Fitting an antibody Fv to a charged protein surface

A surface crowded with charged side chains is a difficult one to bind. Each charge that a binder covers gives up some of its water and needs a suitable partner in return, and a group that attracts one residue may repel its neighbor. The site considered here, on a rhodanese domain-containing protein from Wolinella succinogenes, poses this problem: a loop carrying aspartate, lysine and arginine lies beside a glutamate and a small nonpolar patch of helix. The structures and outcomes that follow all come from a predictive model, with no measurement of binding.

Target sequence: MRGWKSLFGVVVMTLGLQAQTLELGSYLERFDYKEREEMKIKLAEALALYEAGEAEILDIRFQEEWEVWRLGFGKHIPLPELPGRLGELDKKRLIITICPHYDRALMARLYLVTQGFKARYLSDGMLGMVGYLRGANAKEFLEEIKR

Starting Fv: VH: EVKLEESGGGLVQPGGSMKLSCAASGFIFSISTMDWVRQSPEKGLEWVAEIWNKAISYAIHYAESVKGRFTVSRDDSKSSVYLQMNSLRAEDTGIYYCSGSVTKYWGQGTLVTVSA VL: QVVLTQSPGIMSASPGEKVTITCSASSSVNNIYWFQQKPGTSPKLWIYSTSNLASGVPARFRGSGSGTSYSLTISRMEAEDAATYYCQQAVGYPYTFGGGTKLEIK

Structure prediction before any mutation:
């Protein structure tokens, strides 16, 4: 495998500042069975990590959806605004992206990984989360996160 | 109550090896991210290593100054994190702290002195 | 590597005085953590993600800033606030700390 890419060996991009981001193509070339399993997270683990302060939960729905109803916890950054609002996220924490099912949350997770964050999308979706957080489950969860 | 207790520090000659341990209790260790941070009068606080939890496949990162010489590991069944230090140098002298749950919890530290 | 410069290195404040400690980064960072350390003890997480107070931290403390400029402010100094304060960035590896600001009570 010699010389093939060196034909463009001009650019040193070297904006070393960008060494902390990953091009999408490079991410795809490294995609494997481990990554396939790790890209998603299920509800029980997501809530346990959030309660422990190990994760942030990020709702990436549009503003209008959030105004109609929302979780009483976590952060909200509409998906189109995410690239300009990365500074609101903490790189020491796992970012768990959510939307009603998971399609937009998967897109947000992918983007965040290319930007140097550790991120997983909630495969149960917000619909699964709100289905669980009712009655005593909601009360107990709220008490735990206030500790 | 939360407790982190470092052990294994002491006096060692340059080029030597030493293994630090940190035993944890009072929180769910298996889902916590753990760090090693050291402190000396000359360099102040210096981050050494980080080991994530199972959700991120125990991802590990090192400070450049220790990469290749130090190895962090954890044993969730014993609620413990370890730091194997090889090829020690005088500049590695300091108090080594174990820190957990995204730096929420800290141990009391263990002194490592690397001197001829 | 991102270098954090804290200012001042040492300062004194009278009870009730407003205190501001600064942390300047050599390149843009997205968040700063602050730690308090008293002599003979380990550091304590004081402020995380720039502006969130850690559990048990008095409401008189505030964290703020963005880009390359961050600060920790005490609205009214109390004797128990005397300590050394360290900032830390975690925008990328390696994580780095500032050199510390020693705050003394007059």
């Amino acid at each position: 495998m010699r010389g093939w890419k060196s034909l463009f060996g001009v650019v040193v991009m070297t904006l070393g500042l960008q060494a902390q981001t990953l091009e999408l193509g490079s991410y795809l070339e490294r995609f494997d069975y481990k990554e396939r399993e790790e890209m998603k997270i299920k509800l029980a683990e997501a809530l346990a990590l959030y309660e422990a302060g190990e994760a942030e939960i990020l709702d990436i729905r549009f503003q209008e959806e959030w105004e109609v109803w929302r979780l009483g916890f976590g952060k909200h950054i509409p998906l189109p605004e995410l690239p300009g609002r990365l500074g609101e996220l903490d790189k020491k924490r796992l970012i768990i992206t959510i939307c009603p099912h998971y399609d937009r949350a998967l897109m947000a997770r992918l983007y965040l990984v290319t930007q140097g964050f550790k991120a997983r999308y909630l495969s149960d979706g917000m619909l699964g989360m709100v289905g669980y957080l009712r009655g005593a489950n909601a009360k107990e969860f709220l008490e735990e996160i206030k500790r | 109550e939360v407790k982190l207790e470092e052990s294994g520090g002491g006096l060692v000659q340059p080029g030597g090896s030493m293994k630090l341990s940190c035993a944890a209790s009072g929180f769910i260790f298996s889902i916590s991210t753990m760090d090693w941070v050291r402190q000396s009068p000359e360099k102040g606080l210096e981050w050494v290593a980080e080991i994530w939890n199972k959700a991120i496949s125990y991802a590990i990162h090192y400070a450049e100054s220790v990469k290749g010489r130090f190895t962090v590991s954890r044993d969730d069944s014993k609620s413990s994190v370890y730091l194997q230090m090889n090829s020690l140098r005088a500049e590695d002298t300091g108090i080594y702290y174990c820190s957990g749950s995204v730096t929420k919890y800290w141990g009391q530290g263990t002194l490592v002195t690397v001197s001829a | 590597q991102v270098v954090l410069t804290q200012s001042p290195g040492i300062m004194s404040a009278s009870p009730g005085e407003k205190v501001t400690i600064t942390c300047s980064a050599s390149s843009s960072v997205n968040n700063i953590y602050w730690f308090q350390q008293k002599p003979g003890t380990s550091p304590k997480l004081w402020i995380y993600s720039t502006s969130n107070l850690a559990s048990g931290v008095p409401a008189r403390f505030r964290g703020s800033g963005s880009g390359t400029s961050y600060s920790l402010t005490i609205s009214r100094m109390e004797a128990e606030d005397a300590a050394t304060y360290y900032c830390q960035q975690a925008v990328g590896y390696p994580y780095t700390f500032g050199g510390g600001t020693k705050l003394e009570i007059k």

Residues are numbered sequentially along each chain, without an antibody numbering scheme. VH and VL mark the binder's heavy and light variable domains. The starting Fv serves as the running best until a candidate surpasses it.

The first candidate combines VH S57T and S101G with VL Y33W and Y93F. In VH, Ser57 hydrogen-bonds to target Glu38 and Ser101 to the backbone of target Ala52. VL Tyr33 hydrogen-bonds to target Asp90 and Arg93 and lies against Asp90 and Lys92, while VL Tyr93 only grazes target Gln20 and Lys118. With these substitutions installed, the Fv is predicted to be a far inferior binder. No reliable bound arrangement emerges, so the loss cannot be traced to a particular contact.

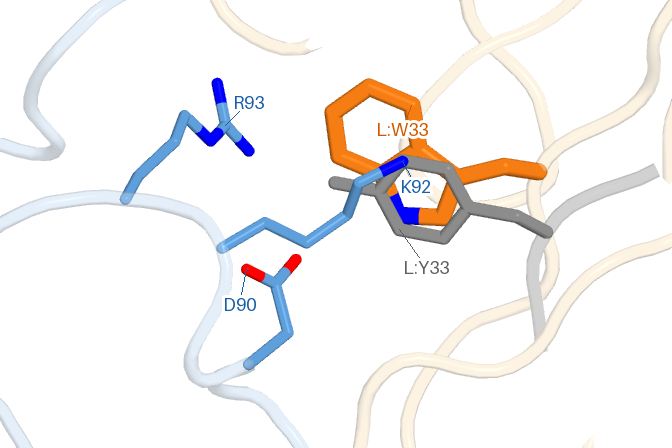
VL Y33W is shown with the old side chain in gray, the new one in orange, and target Asp90, Lys92 and Arg93 in blue. Throughout, dashed lines are the polar contacts of just the one model drawn; the text counts only contacts that most of the models share.

VH S32A removes a hydroxyl from a CDR-H1 residue at the fringe of target Glu54. The binder bearing it is expected to engage the target about as tightly as the running best does, and it is not retained. Alanine makes the same marginal contact, suggesting that the hydroxyl contributes little.

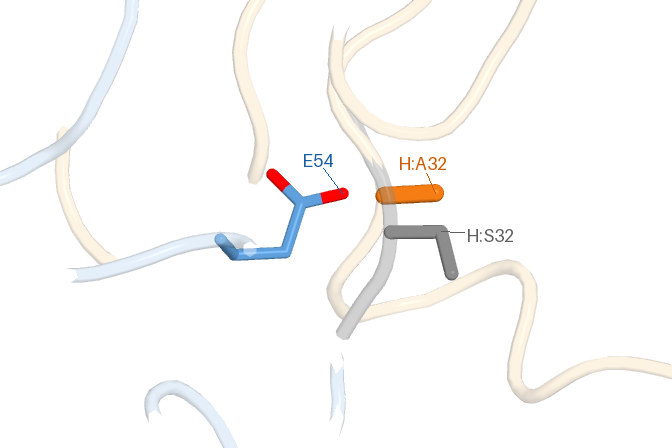
VH S32A is shown beside target Glu54.

VH I56V shortens a CDR-H2 side chain that rests against target Leu94 and Lys118. With it applied, predicted binding is enhanced, and this candidate becomes the running best. Valine touches the same two residues. The smaller branched side chain may fit more comfortably, but the contacts alone do not explain the gain.

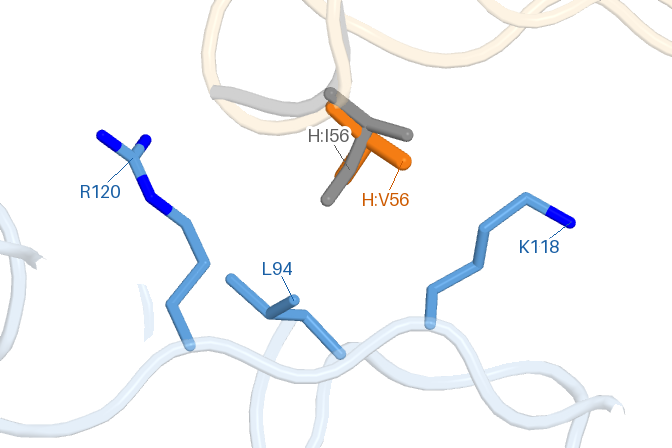
VH I56V is shown with target Leu94, Lys118 and Arg120.

The next candidate carries VH I31W, T33Y and S57H with VL Y93I. VH Ile31 sits against target Leu49 and Ala52, and VH Thr33 hydrogen-bonds to target Glu54 through both backbone and side chain. VH Ser57 bonds to target Glu38, and VL Tyr93 is peripheral. The computed verdict is greatly reduced binding. In VH, Trp31 covers target Ala48 and Leu49, His57 still bonds to target Glu38, and Ser101 gains a bond to target Glu54, but Tyr33 keeps only its backbone bond. Losing the threonine hydroxyl may contribute, although the four effects cannot be separated.

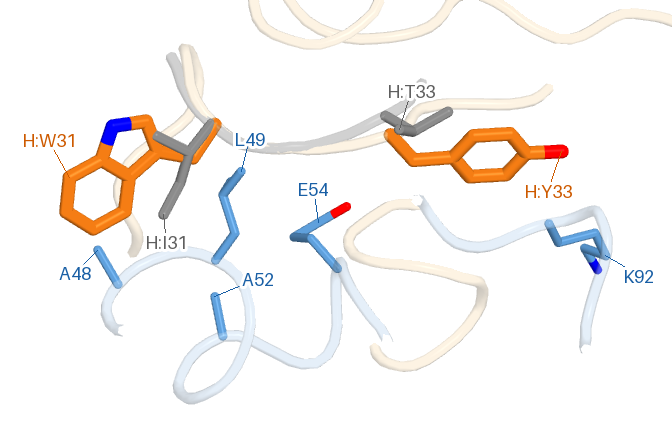
VH I31W and T33Y are shown with target Ala48, Leu49, Ala52, Glu54 and Lys92.

VL N31V replaces a CDR-L1 asparagine that hydrogen-bonds to the backbone of target Leu89. The modelled outcome, compared with the running best, is a wash, and asparagine stays. Valine gives up the bond and rests against target Asp90, so the new packing may roughly repay the lost polar contact.

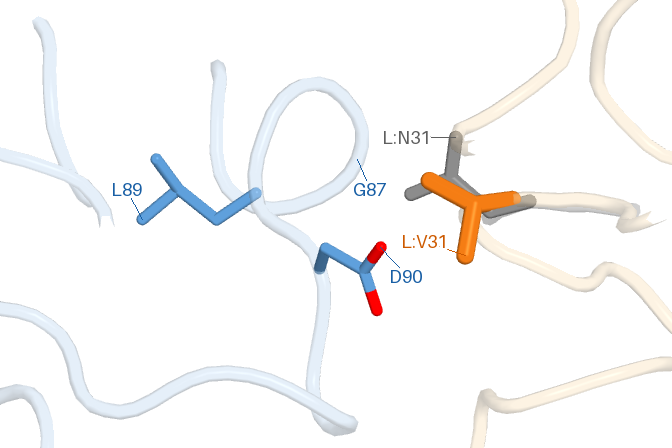
VL N31V is shown with target Gly87, Leu89 and Asp90.

Another candidate joins VH T33Y, V56L and V102D to VL N31Y. VH Thr33 and VL Asn31 supply the hydrogen bonds just described, VH Val56 touches target Leu94 and Lys118, and VH Val102, in CDR-H3, nestles among target Glu54, Lys92 and Arg93. With all four installed, the Fv is expected to prove a much poorer binder, and the model cannot place it with confidence. Aspartate at VH 102 might be repelled by target Glu54 despite the positive charges nearby, but this is conjecture.

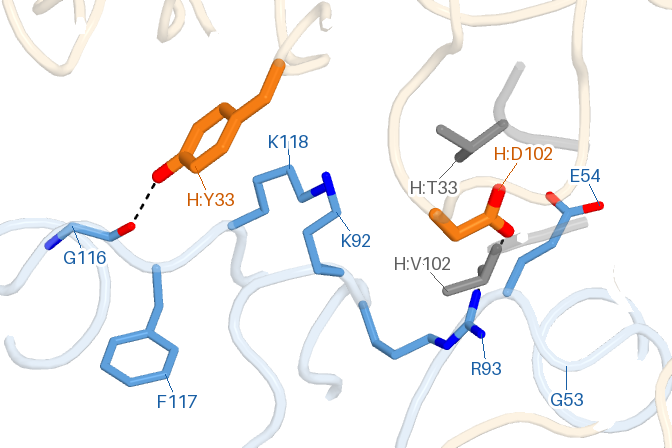
VH V102D and T33Y are shown with target residues including Glu54, Lys92, Arg93 and Lys118.

VL Y33F removes only the hydroxyl from the CDR-L1 tyrosine that bonds to target Asp90 and Arg93. The binder bearing it is predicted to engage the target far less tightly than the running best does. Phenylalanine merely brushes target Asp90, Lys92 and Arg93, and VL Tyr48 loses its packing against that arginine. A bond gained between VH Ser101 and the target Ala52 backbone does not compensate. The hydroxyl probably both satisfies the charged groups and holds the ring against their loop.

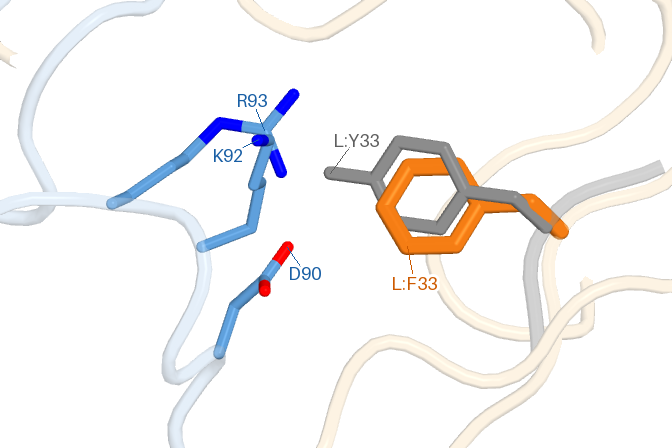
VL Y33F is shown with target Asp90, Lys92 and Arg93.

VH T33V exchanges the hydroxyl that bonds to target Glu54 for a methyl group. With it applied, modelled binding is reduced. The backbone bond survives, and VH Ser32 and Ser101 acquire bonds to the glutamate. Because valine and threonine have nearly the same shape, the loss points to a well-placed hydroxyl that these serines cannot fully replace.

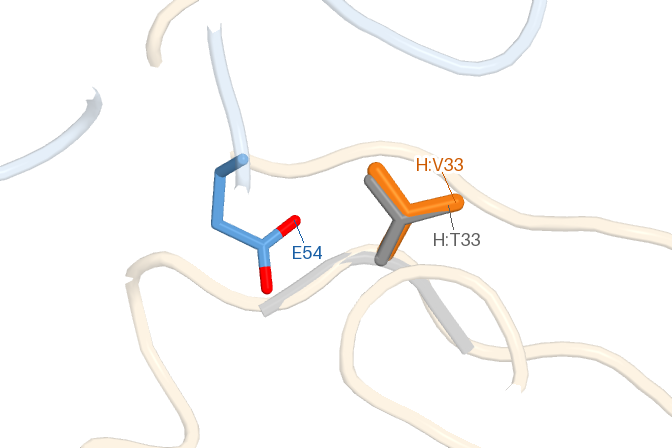
VH T33V is shown beside target Glu54.

VL S49Y enlarges a CDR-L2 residue that hydrogen-bonds to target Asp90. The predicted verdict is sharply reduced binding. Tyrosine lies against the aspartate and bonds instead to the backbone of target Glu88. Meanwhile VL Asn30 and Asn31 lose their bonds to the target Leu89 backbone, and VL Tyr33 loses its packing against target Lys92. The ring seems to disturb the fit of the neighboring loop.

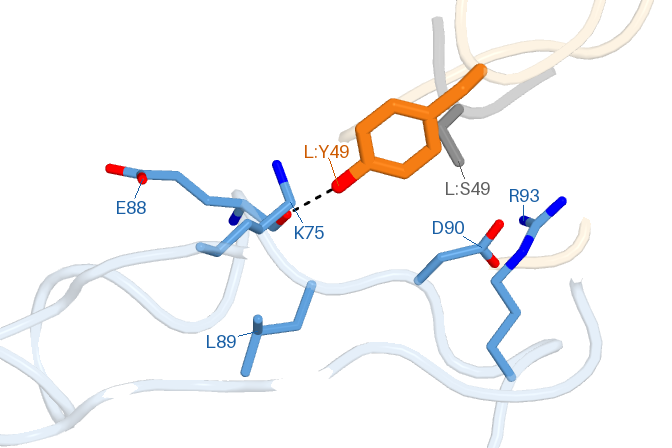
VL S49Y is shown with target Lys75, Glu88, Leu89, Asp90 and Arg93.

The next candidate combines VH N53F with VL S49D, V91A and Y95F. VH Asn53 skims target Leu49 and Glu54. In VL, Ser49 bonds to target Asp90, the Val91 backbone bonds to target Lys91, and Tyr95 lies against target Lys92. The computed outcome relative to the running best is a loss. Both phenylalanines find packing, and VL Asp49 forms a salt bridge with target Arg93, but it also sits close to the like charge of target Asp90. Contacts shift elsewhere, with gains at target Lys118 and a loss of packing between VL Tyr33 and target Asp90. Repulsion is a plausible cause, though it is not isolated.

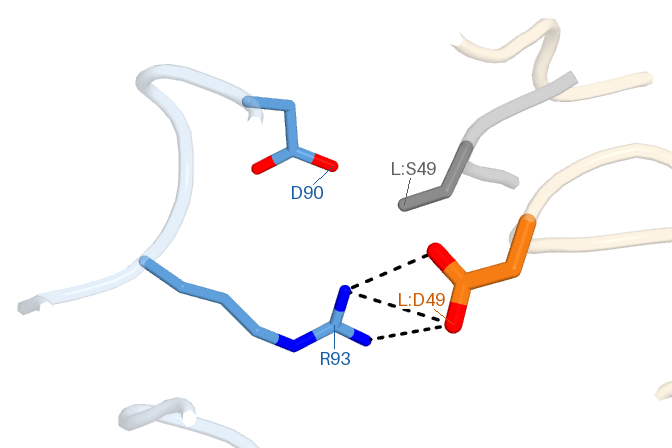
VL S49D is shown with target Asp90 and Arg93.

VH S57H now appears with VL Y48W, Y93D and Y95F. VH Ser57 bonds to target Glu38. In VL, framework Tyr48 rests on target Arg93, Tyr93 grazes target Gln20 and Lys118, and Tyr95 meets target Lys92. With this set installed, the Fv is predicted to be an inferior binder. Three of the replacements keep their predecessors' partners, while VL Asp93 makes no consistent contact. These modest differences leave the loss unexplained.

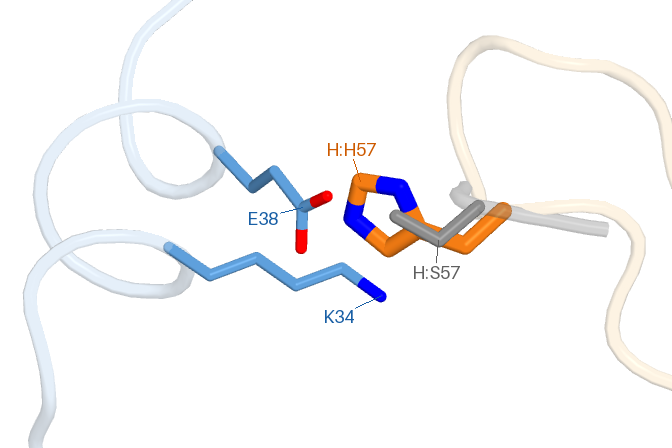
VH S57H is shown with target Lys34 and Glu38.

Another candidate carries VH T33D, S57P and T103E with VL V91I. VH Thr33 and Ser57 bond to target Glu54 and Glu38 respectively, VH Thr103 just reaches target Lys92, and the VL Val91 backbone bonds to target Lys91. This binder is expected to engage the target much less tightly than the running best does. No dependable complex is obtained. Aspartate facing a glutamate and proline replacing a hydrogen-bond donor are both chemically suspect, but neither can be singled out.

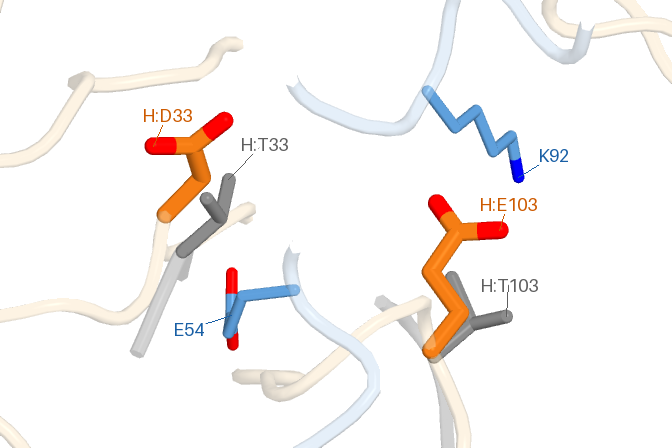
VH T33D and T103E are laid onto the earlier design's pose, with target Glu54 and Lys92.

VH I31L moves the branch point of the CDR-H1 side chain that touches target Leu49 and Ala52. With it applied, computed binding is enhanced, and it joins VH I56V in the running best. Leucine lies against target Ala48 and Leu49, while VL Asn31 loses its bond to the target Leu89 backbone. Leucine may suit the shape of this nonpolar patch better. Tryptophan reaches the same pair in an earlier, poorer candidate, so touching them does not guarantee a gain.

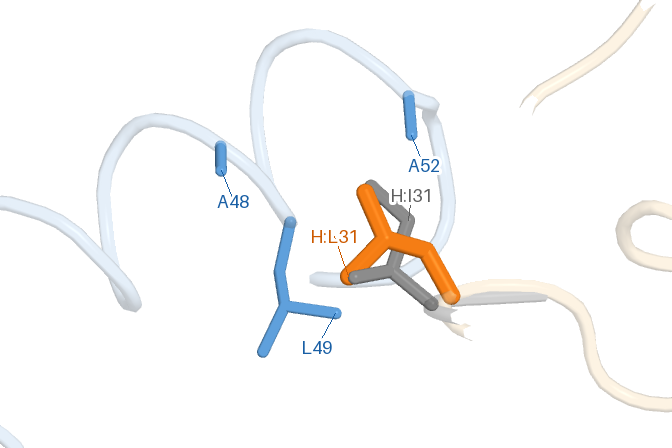
VH I31L is shown with target Ala48, Leu49 and Ala52.

The next candidate alters CDR-L1 and CDR-L3 through VL N30G, N31V, V91Y and G92S. In the running best, VL Asn30 rests on target Gly87, VL Asn31 grazes target Leu89 and Asp90, VL Val91 now only brushes target Lys91, and VL Gly92 has no persistent contact. The modelled verdict is improved binding, and all four are carried forward. VL Val31 packs against target Asp90 and VL Tyr91 against target Lys91, while the new glycine and serine make only light contact. Firmer packing in place of marginal contacts may explain the gain, but the credit belongs to the group, particularly as N31V alone is neutral in the earlier background.

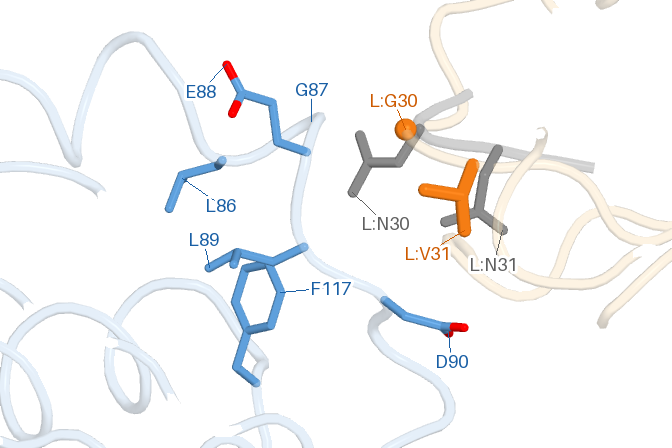
VL N31V and N30G are shown with target Leu86 through Asp90 and Phe117.

VL Y91N replaces the new ring against target Lys91 with a small amide. The predicted outcome against the running best is a wash, and tyrosine stays. Asparagine scarcely reaches the lysine, which suggests that the ring's packing is not essential to the preceding gain.

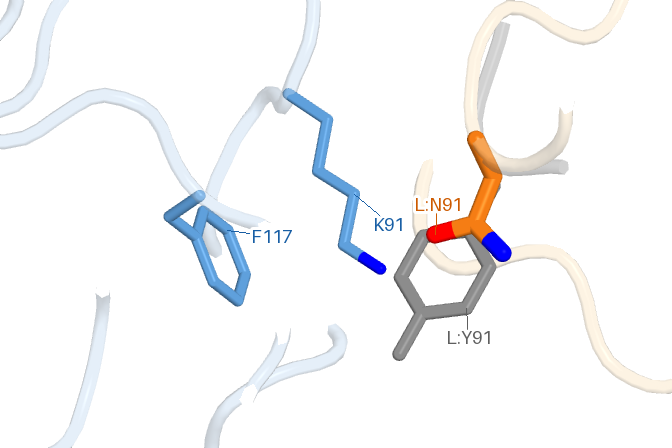
VL Y91N is shown with target Lys91 and Phe117.

VH S32A is tried again in this background, where the serine still skims target Glu54. With it installed, the Fv is expected to prove an equivalent binder, and the running best stands. Alanine remains peripheral and VH Ser101 gains a bond to the glutamate, so the hydroxyl at VH 32 again appears dispensable.

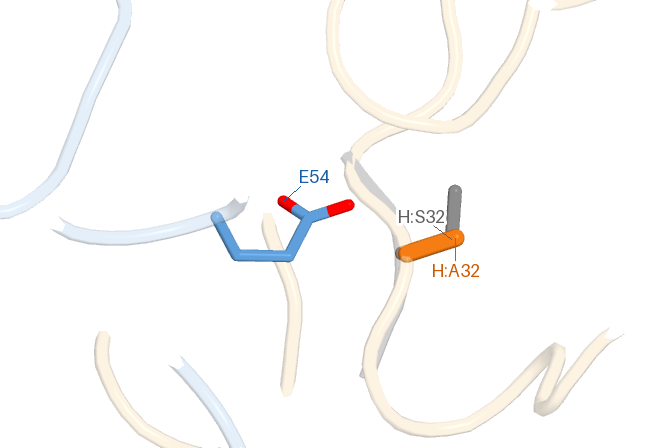
VH S32A is shown next to target Glu54.

The overall best design carries VH I31L and I56V with VL N30G, N31V, V91Y and G92S. It is predicted to bind far better than the starting Fv, and its interface is modelled with confidence.

Final Fv: VH: EVKLEESGGGLVQPGGSMKLSCAASGFIFSLSTMDWVRQSPEKGLEWVAEIWNKAVSYAIHYAESVKGRFTVSRDDSKSSVYLQMNSLRAEDTGIYYCSGSVTKYWGQGTLVTVSA VL: QVVLTQSPGIMSASPGEKVTITCSASSSVGVIYWFQQKPGTSPKLWIYSTSNLASGVPARFRGSGSGTSYSLTISRMEAEDAATYYCQQAYSYPYTFGGGTKLEIK

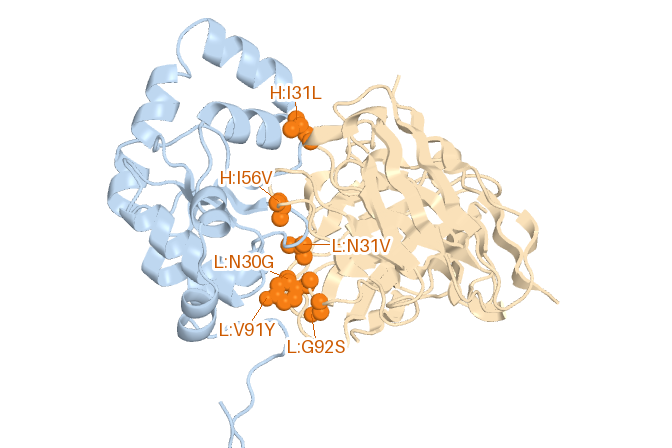
The final complex shows the target in pale blue and the binder in pale orange, with side chains that differ from the start as orange spheres.

For this target, the predictions favor well-placed hydroxyl groups facing the charged residues. The clearest cases are VL Tyr33, at target Asp90 and Arg93, and VH Thr33, at target Glu54. Beside target Asp90, VL 49 favors a small, neutral serine. In the final model, target Lys92 is surrounded by VH Trp52 and Val102 and VL Ala90 and Tyr95, and it forms salt bridges with VH Asp35 and Glu50, while VH Ser57 bonds to target Glu38. None of these supporting residues is tested alone.

Around this polar center, the predictions favor modest aliphatic side chains: leucine at VH 31 against target Ala48 and Leu49, and valine at VH 56 against target Leu94 and Lys118. The substitutions at VL 30, 31, 91 and 92 are favored as a set, and VH 32 and VL 91 allow some variation. The predictions argue against removing the central hydroxyls or adding bulk at VL 49 and, less certainly, against placing a carboxylate beside target Glu54 or Asp90.